The surface this antibody Fv covers on the thiamine biosynthesis protein ThiS is a patch of largely hydrophobic strands, bordered by loops and a short helix. All structures and binding outcomes here are computed, and none has been checked by experiment.

The ThiS sequence: MELIINHTRKTFDVLPATLEALLAIELPQKRKGIAVALNNRIIPQHSWAETFLSDKDSVLIITATQGG

The starting Fv: VH: EVQLVQSGAEVKKPGSSVKVSCKASGGTYRLPLDSWVRQAPGQGLEWMGVILSIAGIANYAQKFQGRVTITADESTSTAYMELSSLRSEDTAVYYCARTAYGDNNRLKLFYWGQGTLVTVSS VL: NFMLTQPHSVSESPGKTVTISCTRSSGNIGSAPVQWYQQRPGSAPTTVIYDDDKRPSGVPDRFSGSIDSSSNSASLTISGLKTEDEADYYCQSADDSLNEGVFGGGTKLTVL

In silico complex, binder last:
Amino acid sequence: MELIINHTRKTFDVLPATLEALLAIELPQKRKGIAVALNNRIIPQHSWAETFLSDKDSVLIITATQGG
Amino acid sequence: EVQLVQSGAEVKKPGSSVKVSCKASGGTYRLPLDSWVRQAPGQGLEWMGVILSIAGIANYAQKFQGRVTITADESTSTAYMELSSLRSEDTAVYYCARTAYGDNNRLKLFYWGQGTLVTVSS
Amino acid sequence: NFMLTQPHSVSESPGKTVTISCTRSSGNIGSAPVQWYQQRPGSAPTTVIYDDDKRPSGVPDRFSGSIDSSSNSASLTISGLKTEDEADYYCQSADDSLNEGVFGGGTKLTVL
Repeated sequence: MELIINHTRKTFDVLPATLEALLAIELPQKRKGIAVALNNRIIPQHSWAETFLSDKDSVLIITATQGG
Repeated sequence: EVQLVQSGAEVKKPGSSVKVSCKASGGTYRLPLDSWVRQAPGQGLEWMGVILSIAGIANYAQKFQGRVTITADESTSTAYMELSSLRSEDTAVYYCARTAYGDNNRLKLFYWGQGTLVTVSS
Repeated sequence: NFMLTQPHSVSESPGKTVTISCTRSSGNIGSAPVQWYQQRPGSAPTTVIYDDDKRPSGVPDRFSGSIDSSSNSASLTISGLKTEDEADYYCQSADDSLNEGVFGGGTKLTVL
């Protein structure tokens, strides 16, 4: 099973269930100034724990230090 | 204190397009969210869409999907709303509004621009 | 999706208290935060209440917001009414299923 994270394929034996679970893997020390989009939809921080992932979902993880 | 300054009023013909700008100054959000809202004469407020400016990702209200494009230029702290295939019913004041991502509700409208009147007439 | 219903107009005398209601047609009013905007004639809206009951800096404490689960509504209360409070007032919430902002129809406040 796979996700597309910041335009790069990443394979998982088992997908993380939610955006929050994914972020715990990808950014284990959570940083301020993180925004997330799922399949081109902006997902508010309060919804991360209840936003479920499917195979081949496209996730953009955006940090405040990232150039525009 | 954030200030939002919009481009000037426009008069357009049916079937044309309009692009309204919204420049932010006086403060800096690291993850700004810029929303667009319109108000037809004598009518209420109507949500159009939002952009996460740093990533250039925009989400649109279903009513405007396919006719509206929201973009941002981070280097100038300016957001843009373009509405195509204009009709007389698109005559309205168009507002931009800003908040920060990381707030509990990204659809909050803390700071408002002064509004841009777009008149669509033949 | 849902609608937010406000009275078309309300009026009250200077120094008195007025309450403007905002009733949600379906789903729970408490499922998303409610904002209130003030719009004076010819001017852009300004935010007077956010997150149900919080005031931005510079908004007088005579403006207050509340939620009533039993009537499925939000309320804006303005005490000590002043003539400068004469404006249109809009409630706003979010439809998370459509990822859209939702506005009430607006209420014209007249201070007589």

HC and LC mark the binder's heavy and light chains, each numbered sequentially. Every step is compared with the parent, the best design so far.

## Step 1: HC Tyr101→Leu

Problem: HC Tyr101, in CDR-H3, has no steady contact with ThiS. How does binding shift, if at all, with leucine?

Solution: Predicted binding shifts downward, and the parent stays. The variant cannot be placed reliably, and the contacts don't explain why.

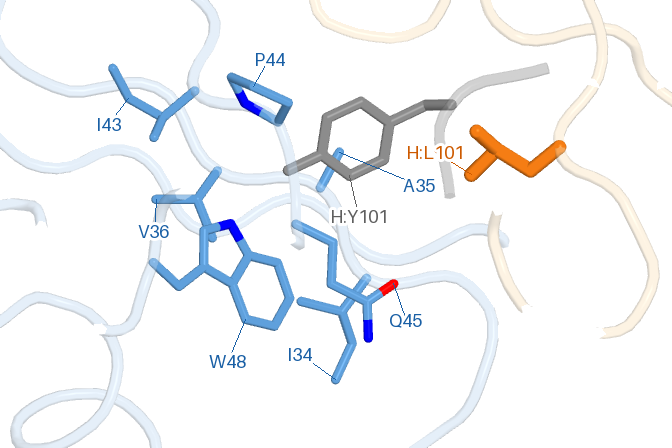
HC Tyr101→Leu overlaid on the parent's pose near ThiS Ile34 and Trp48, with the old side chain gray, the new orange and the target blue. Each close-up shows one of several predicted models, with close polar atoms joined by dashes; the description keeps to bonds found in a majority of the models.

## Step 2: HC Ile54→Leu

Problem: HC Ile54, in CDR-H2, rests against ThiS Ile62. True or false: leucine strengthens binding.

Solution: False; modelled binding weakens, with no dependable pose. The two residues are isomers, so shape probably matters against this strand.

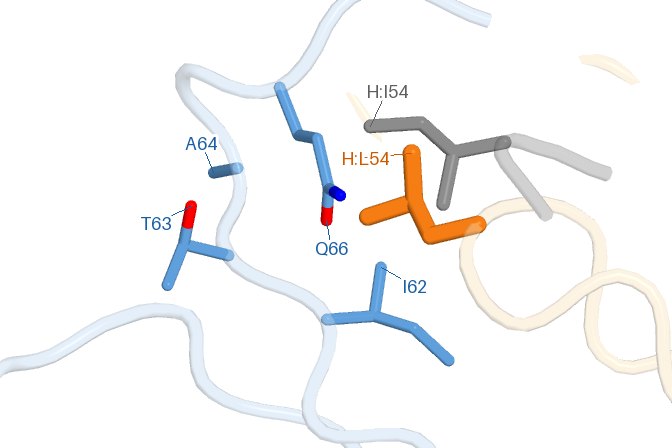
HC Ile54→Leu overlaid on the parent's pose, near ThiS Ile62 and Ala64.

## Step 3: HC Leu33→Tyr

Problem: HC Leu33, in CDR-H1, makes no consistent target contact. Which binds more strongly, the tyrosine variant or the parent?

Solution: Neither; the predictions look equivalent, so the parent stays. Tyrosine reaches ThiS Ile42, but that contact apparently adds little.

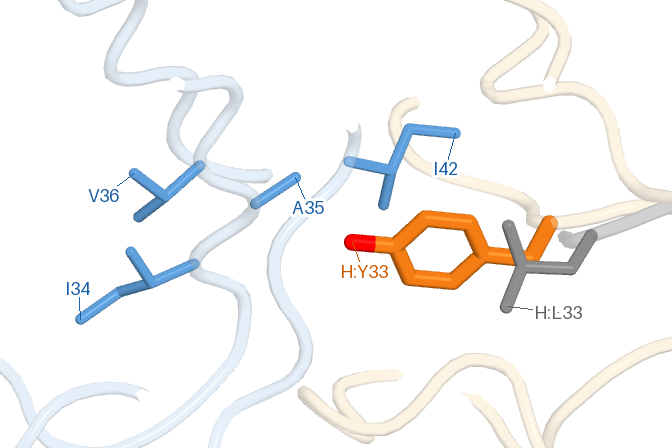
HC Leu33→Tyr beside ThiS Ala35 and Ile42.

## Step 4: HC Ile57→Val

Problem: HC Ile57, in CDR-H2, lies against ThiS Asn40 and Ile42. Say it becomes valine: gain, loss or no real change?

Solution: A predicted loss, with no convincing placement. Valine is one carbon smaller and may fill this space less well.

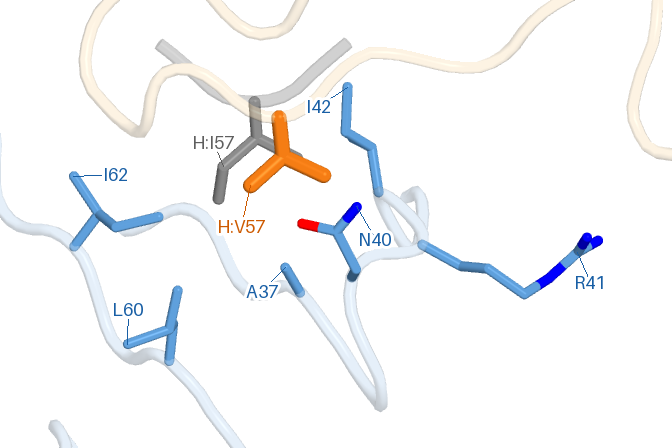
HC Ile57→Val overlaid on the parent's pose, near ThiS Asn40 and Ile42.

## Step 5: HC Arg106→Pro

Problem: HC Arg106, in CDR-H3, touches ThiS Ile42. Which way, if any, does proline move binding?

Solution: Sharply upward in the prediction, and this variant becomes the parent. Proline sits against ThiS Pro44. HC Tyr101 gains a hydrogen bond to ThiS Gln66, while HC Asn59 loses one to the ThiS Asn40 backbone. Proline plausibly stiffens the loop and suits this nonpolar spot better than a long, charged side chain.

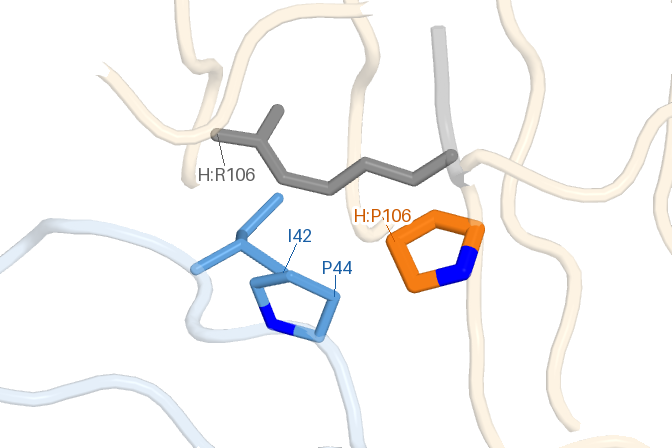
HC Arg106→Pro beside ThiS Ile42 and Pro44.

## Step 6: LC Pro33→Leu

Problem: LC Pro33, in CDR-L1, leans on ThiS His46. True or false: leucine improves binding.

Solution: False; computed binding is much weaker, and the pose becomes uncertain. The compact ring may shape the loop to fit that histidine.

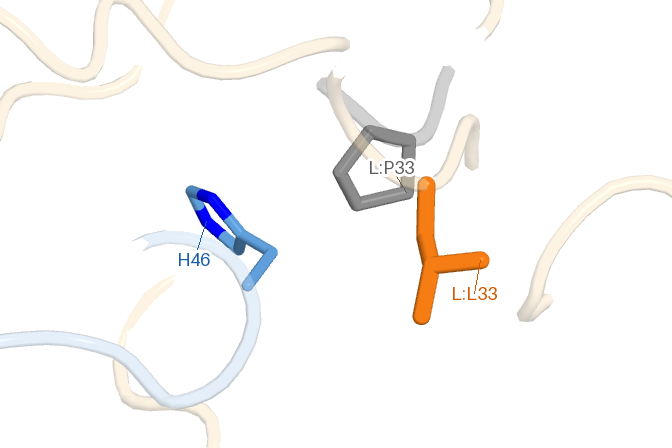
LC Pro33→Leu beside ThiS His46.

## Step 7: HC Arg30→Asn/Leu52→Trp/Ile57→Tyr

Problem: HC Arg30 grazes ThiS Thr65 and Gln66, HC Leu52 covers ThiS Ala35 and Ile42, and HC Ile57 meets ThiS Asn40 and Ile42. How does this triple substitution rank against the parent?

Solution: The parent is predicted to bind far more strongly. The variant has no trustworthy pose. Two large aromatics may crowd CDR-H2, though no substitution can be blamed individually.

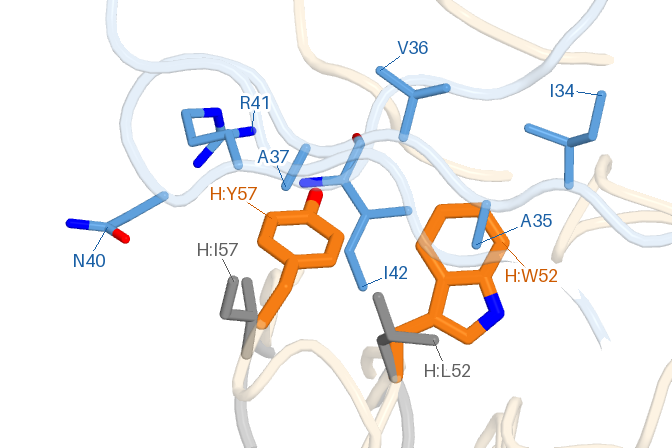
HC Leu52→Trp/Ile57→Tyr overlaid on the parent's pose, near ThiS Ala35, Asn40 and Ile42.

## Step 8: HC Asn105→His

Problem: HC Asn105, in CDR-H3, hydrogen-bonds to ThiS His46. Is histidine here a gain, a loss or neither?

Solution: A loss, as modelled. Histidine keeps the bond and presses against ThiS Pro44 and His46, but HC Asn104 loses its backbone hydrogen bond with ThiS Gln45. The ring may nudge the loop out of position.

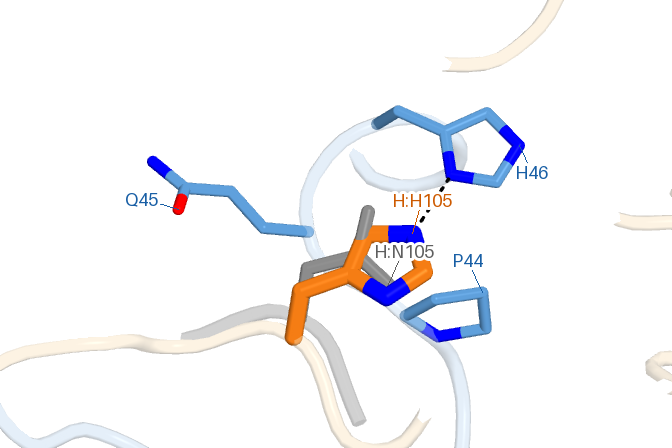
HC Asn105→His beside ThiS Pro44, Gln45 and His46.

## Step 9: HC Asn104→Trp

Problem: In CDR-H3, HC Asn104 hydrogen-bonds to ThiS Gln45 and the backbones of Arg31, Gly33 and Ile34, and also touches ThiS Lys32 and Trp48. Does tryptophan shift binding?

Solution: Predicted binding doesn't shift appreciably, and the parent stays. Tryptophan lies across ThiS Gly33 to Ala35 and Ile62 to Ala64, so nonpolar burial may offset the lost hydrogen bonds.

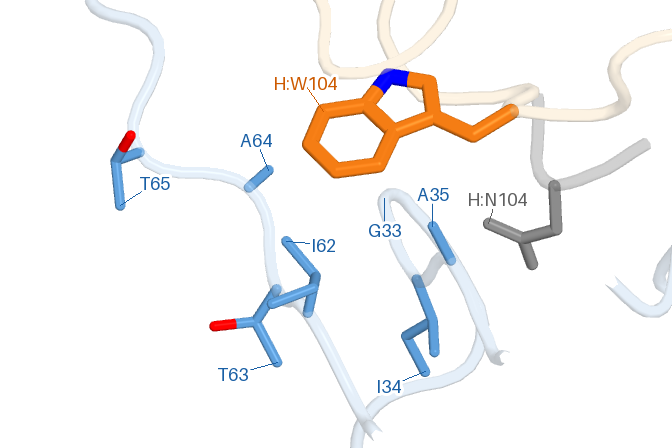
HC Asn104→Trp beside ThiS Ile34, Ala35 and Ile62.

## Step 10: HC Arg30→Asn/HC Asn104→Asp/LC Asp96→Ser

Problem: HC Arg30 brushes ThiS Thr65 and Gln66, HC Asn104 holds its hydrogen-bond network, and LC Asp96, in CDR-L3, bonds to ThiS His46. True or false: these substitutions strengthen binding.

Solution: False; binding is expected to weaken. HC Asn30 touches ThiS Ala64 and bonds to the Thr65 backbone, but HC Asp104 loses the bonds to ThiS Arg31 and Gln45, and LC Ser96 only skims ThiS His46 and Ser47. The lost bonds may outweigh the gain, though the effects aren't separable.

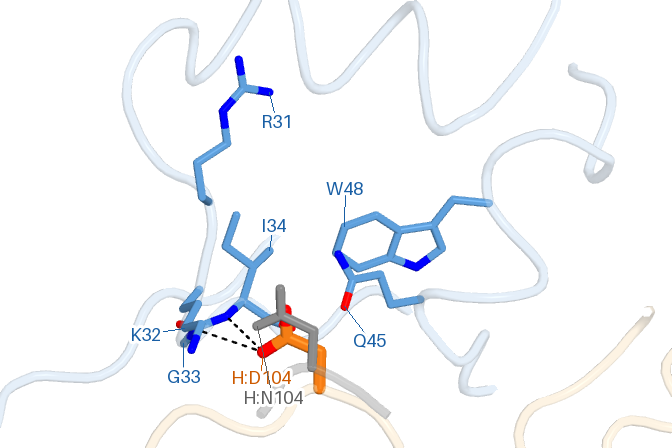
HC Asn104→Asp beside ThiS Gly33, Ile34 and Gln45.

## Step 11: HC Leu107→Tyr

Problem: HC Leu107, in CDR-H3, rests on ThiS Pro44. Which ranks higher, the parent or the tyrosine variant?

Solution: The variant appears stronger in the model and becomes the parent. Tyrosine itself only grazes ThiS Pro44, which HC Asn105 now contacts. HC Asn59 regains its bond to ThiS Asn40, and HC Asn104 trades bonds to the ThiS Arg31 and Gly33 backbones for one to the Gln45 backbone. The benefit may be indirect, through a resettling of the loops.

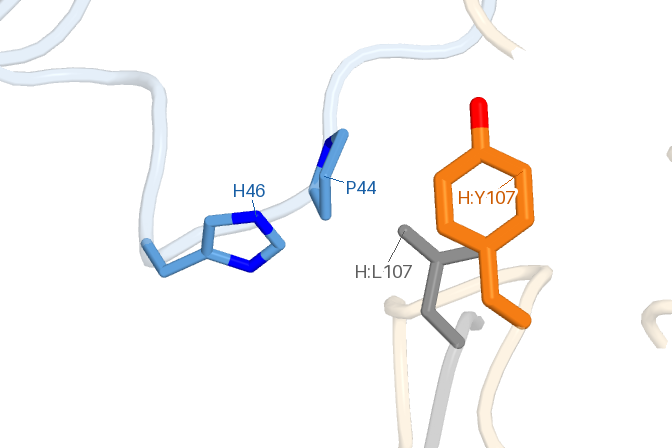
HC Leu107→Tyr beside ThiS Pro44 and His46.

## Step 12: LC Asp96→Lys

Problem: LC Asp96 now hydrogen-bonds to ThiS His46 and Ser47. Say lysine reverses its charge: gain, loss or no real change?

Solution: A large predicted loss. Lysine forms a salt bridge with ThiS Glu50 and bonds to the His46 backbone, but the Ser47 bond goes, as do HC Asn59's contacts with ThiS Asn40 and Arg41. A salt bridge probably cannot repay the disturbance from a longer side chain.

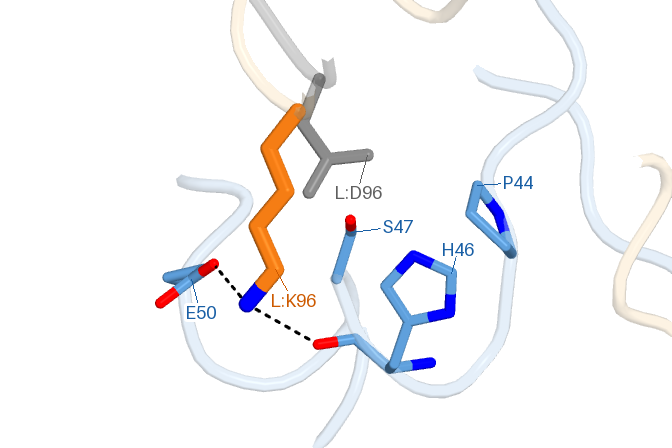
LC Asp96→Lys beside ThiS His46, Ser47 and Glu50.

## Step 13: HC Leu52→Phe/Ile57→Asn/Asn59→Arg

Problem: All three CDR-H2 residues touch ThiS Ile42, and HC Asn59 bonds to the backbone there and at ThiS Asn40. How does binding respond to replacing them together?

Solution: Computed binding falls steeply, leaving no reliable pose. Added bulk, lost hydrophobic contact and broken backbone bonds could each contribute.

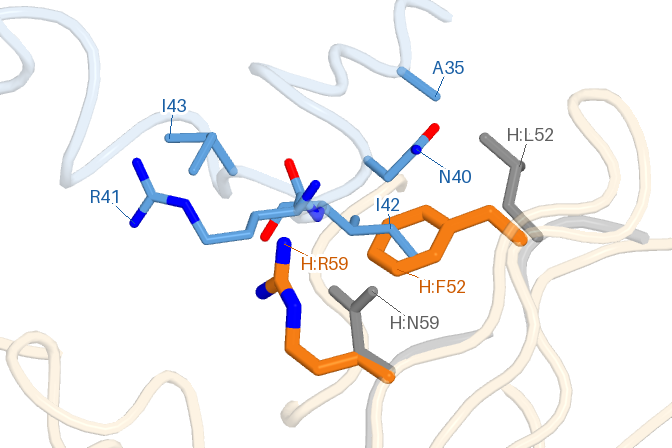
HC Leu52→Phe/Asn59→Arg overlaid on the parent's pose, near ThiS Ala35, Asn40 and Ile42.

## Step 14: HC Asn105→Ile/LC Pro33→Asn/LC Asn99→Gln

Problem: HC Asn105 touches ThiS Pro44, LC Pro33 meets ThiS His46, and LC Asn99, in CDR-L3, bonds to the ThiS Ile42 backbone. True or false: this trio tightens binding.

Solution: False; predicted binding is far weaker. HC Ile105 contacts ThiS His46, but LC Ala32 and Asn33 lose hold of it, and LC Gln99 makes only glancing contacts. A loosened light chain is a plausible cause, without a single identifiable culprit.

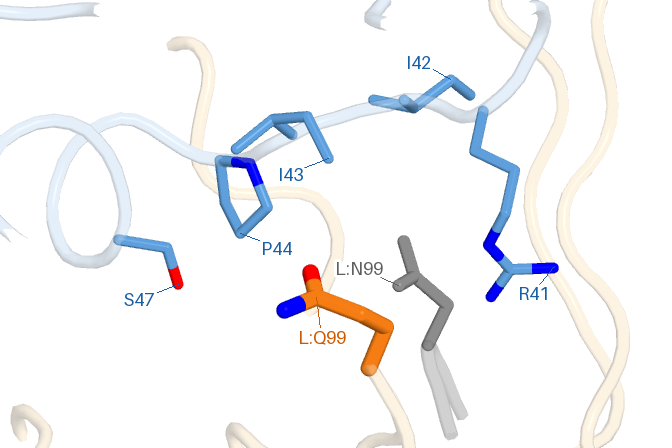
LC Asn99→Gln beside ThiS Arg41, Ile42 and Pro44.

## Step 15: HC Leu33→Tyr

Problem: In the current parent, HC Leu33 touches ThiS Ile42. Which binds more strongly in this setting, leucine or tyrosine?

Solution: Neither; they again look equivalent in the model, and leucine stays. Tyrosine keeps the contact, while HC Asn104 swaps back to the ThiS Arg31 and Gly33 backbones, apparently an even trade.

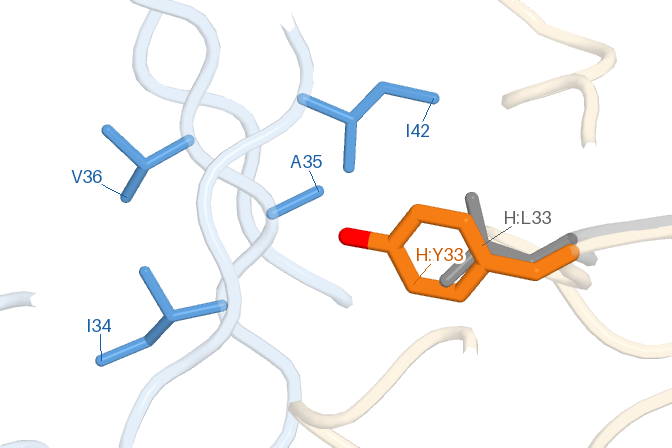
HC Leu33→Tyr beside ThiS Val36 and Ile42.

## Step 16: HC Leu33→Tyr/HC Phe110→Arg/LC Asp96→Asn

Problem: HC Leu33 meets ThiS Ile42, HC Phe110 in CDR-H3 has no stable target contact, and LC Asp96 bonds to ThiS His46 and Ser47. Say all three change: gain, loss or neither?

Solution: A predicted gain, and all three are kept. HC Tyr33 touches ThiS Ile42, HC Arg110 makes no steady contact, and LC Asn96 retains the ThiS His46 bond. Tyrosine alone is neutral, which suggests the other substitutions or the combination matter, but the contacts don't show how.

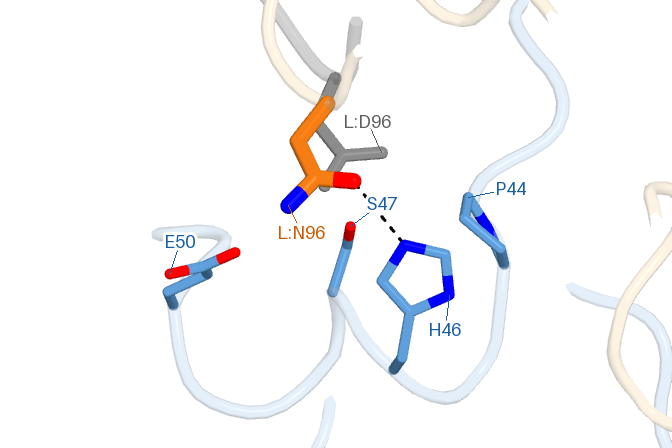
LC Asp96→Asn beside ThiS His46 and Ser47.

## What ThiS wants from a binder

The best design comes from step 16 and is predicted to bind far better than the start. It carries HC Leu33→Tyr/Arg106→Pro/Leu107→Tyr/Phe110→Arg and LC Asp96→Asn.

Its sequence: VH: EVQLVQSGAEVKKPGSSVKVSCKASGGTYRLPYDSWVRQAPGQGLEWMGVILSIAGIANYAQKFQGRVTITADESTSTAYMELSSLRSEDTAVYYCARTAYGDNNPYKLRYWGQGTLVTVSS VL: NFMLTQPHSVSESPGKTVTISCTRSSGNIGSAPVQWYQQRPGSAPTTVIYDDDKRPSGVPDRFSGSIDSSSNSASLTISGLKTEDEADYYCQSADNSLNEGVFGGGTKLTVL

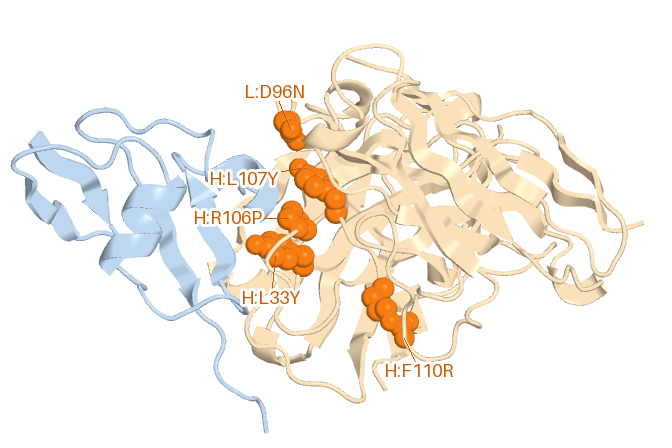
The final complex, with ThiS pale blue, the binder pale orange and side chains that differ from the start as orange spheres.

The predictions favor aliphatic side chains at HC 31, 52, 54 and 57, covering the patch around ThiS Ala35, Ile42 and Ile62. Near ThiS Pro44 they favor proline at HC 106, the largest single gain, and tyrosine at HC 107.

Short polar residues suit the edges: HC Asn59 and Asn104 bond to the target's backbone, although tryptophan is tolerated at HC 104. HC Asn105 and LC Asn96 bond to ThiS His46, with LC Pro33 alongside.

The models disfavor even conservative swaps at HC 54 and 57, bulky combinations in CDR-H2, leucine at HC 101, histidine at HC 105, lysine at LC 96 and replacing LC Pro33.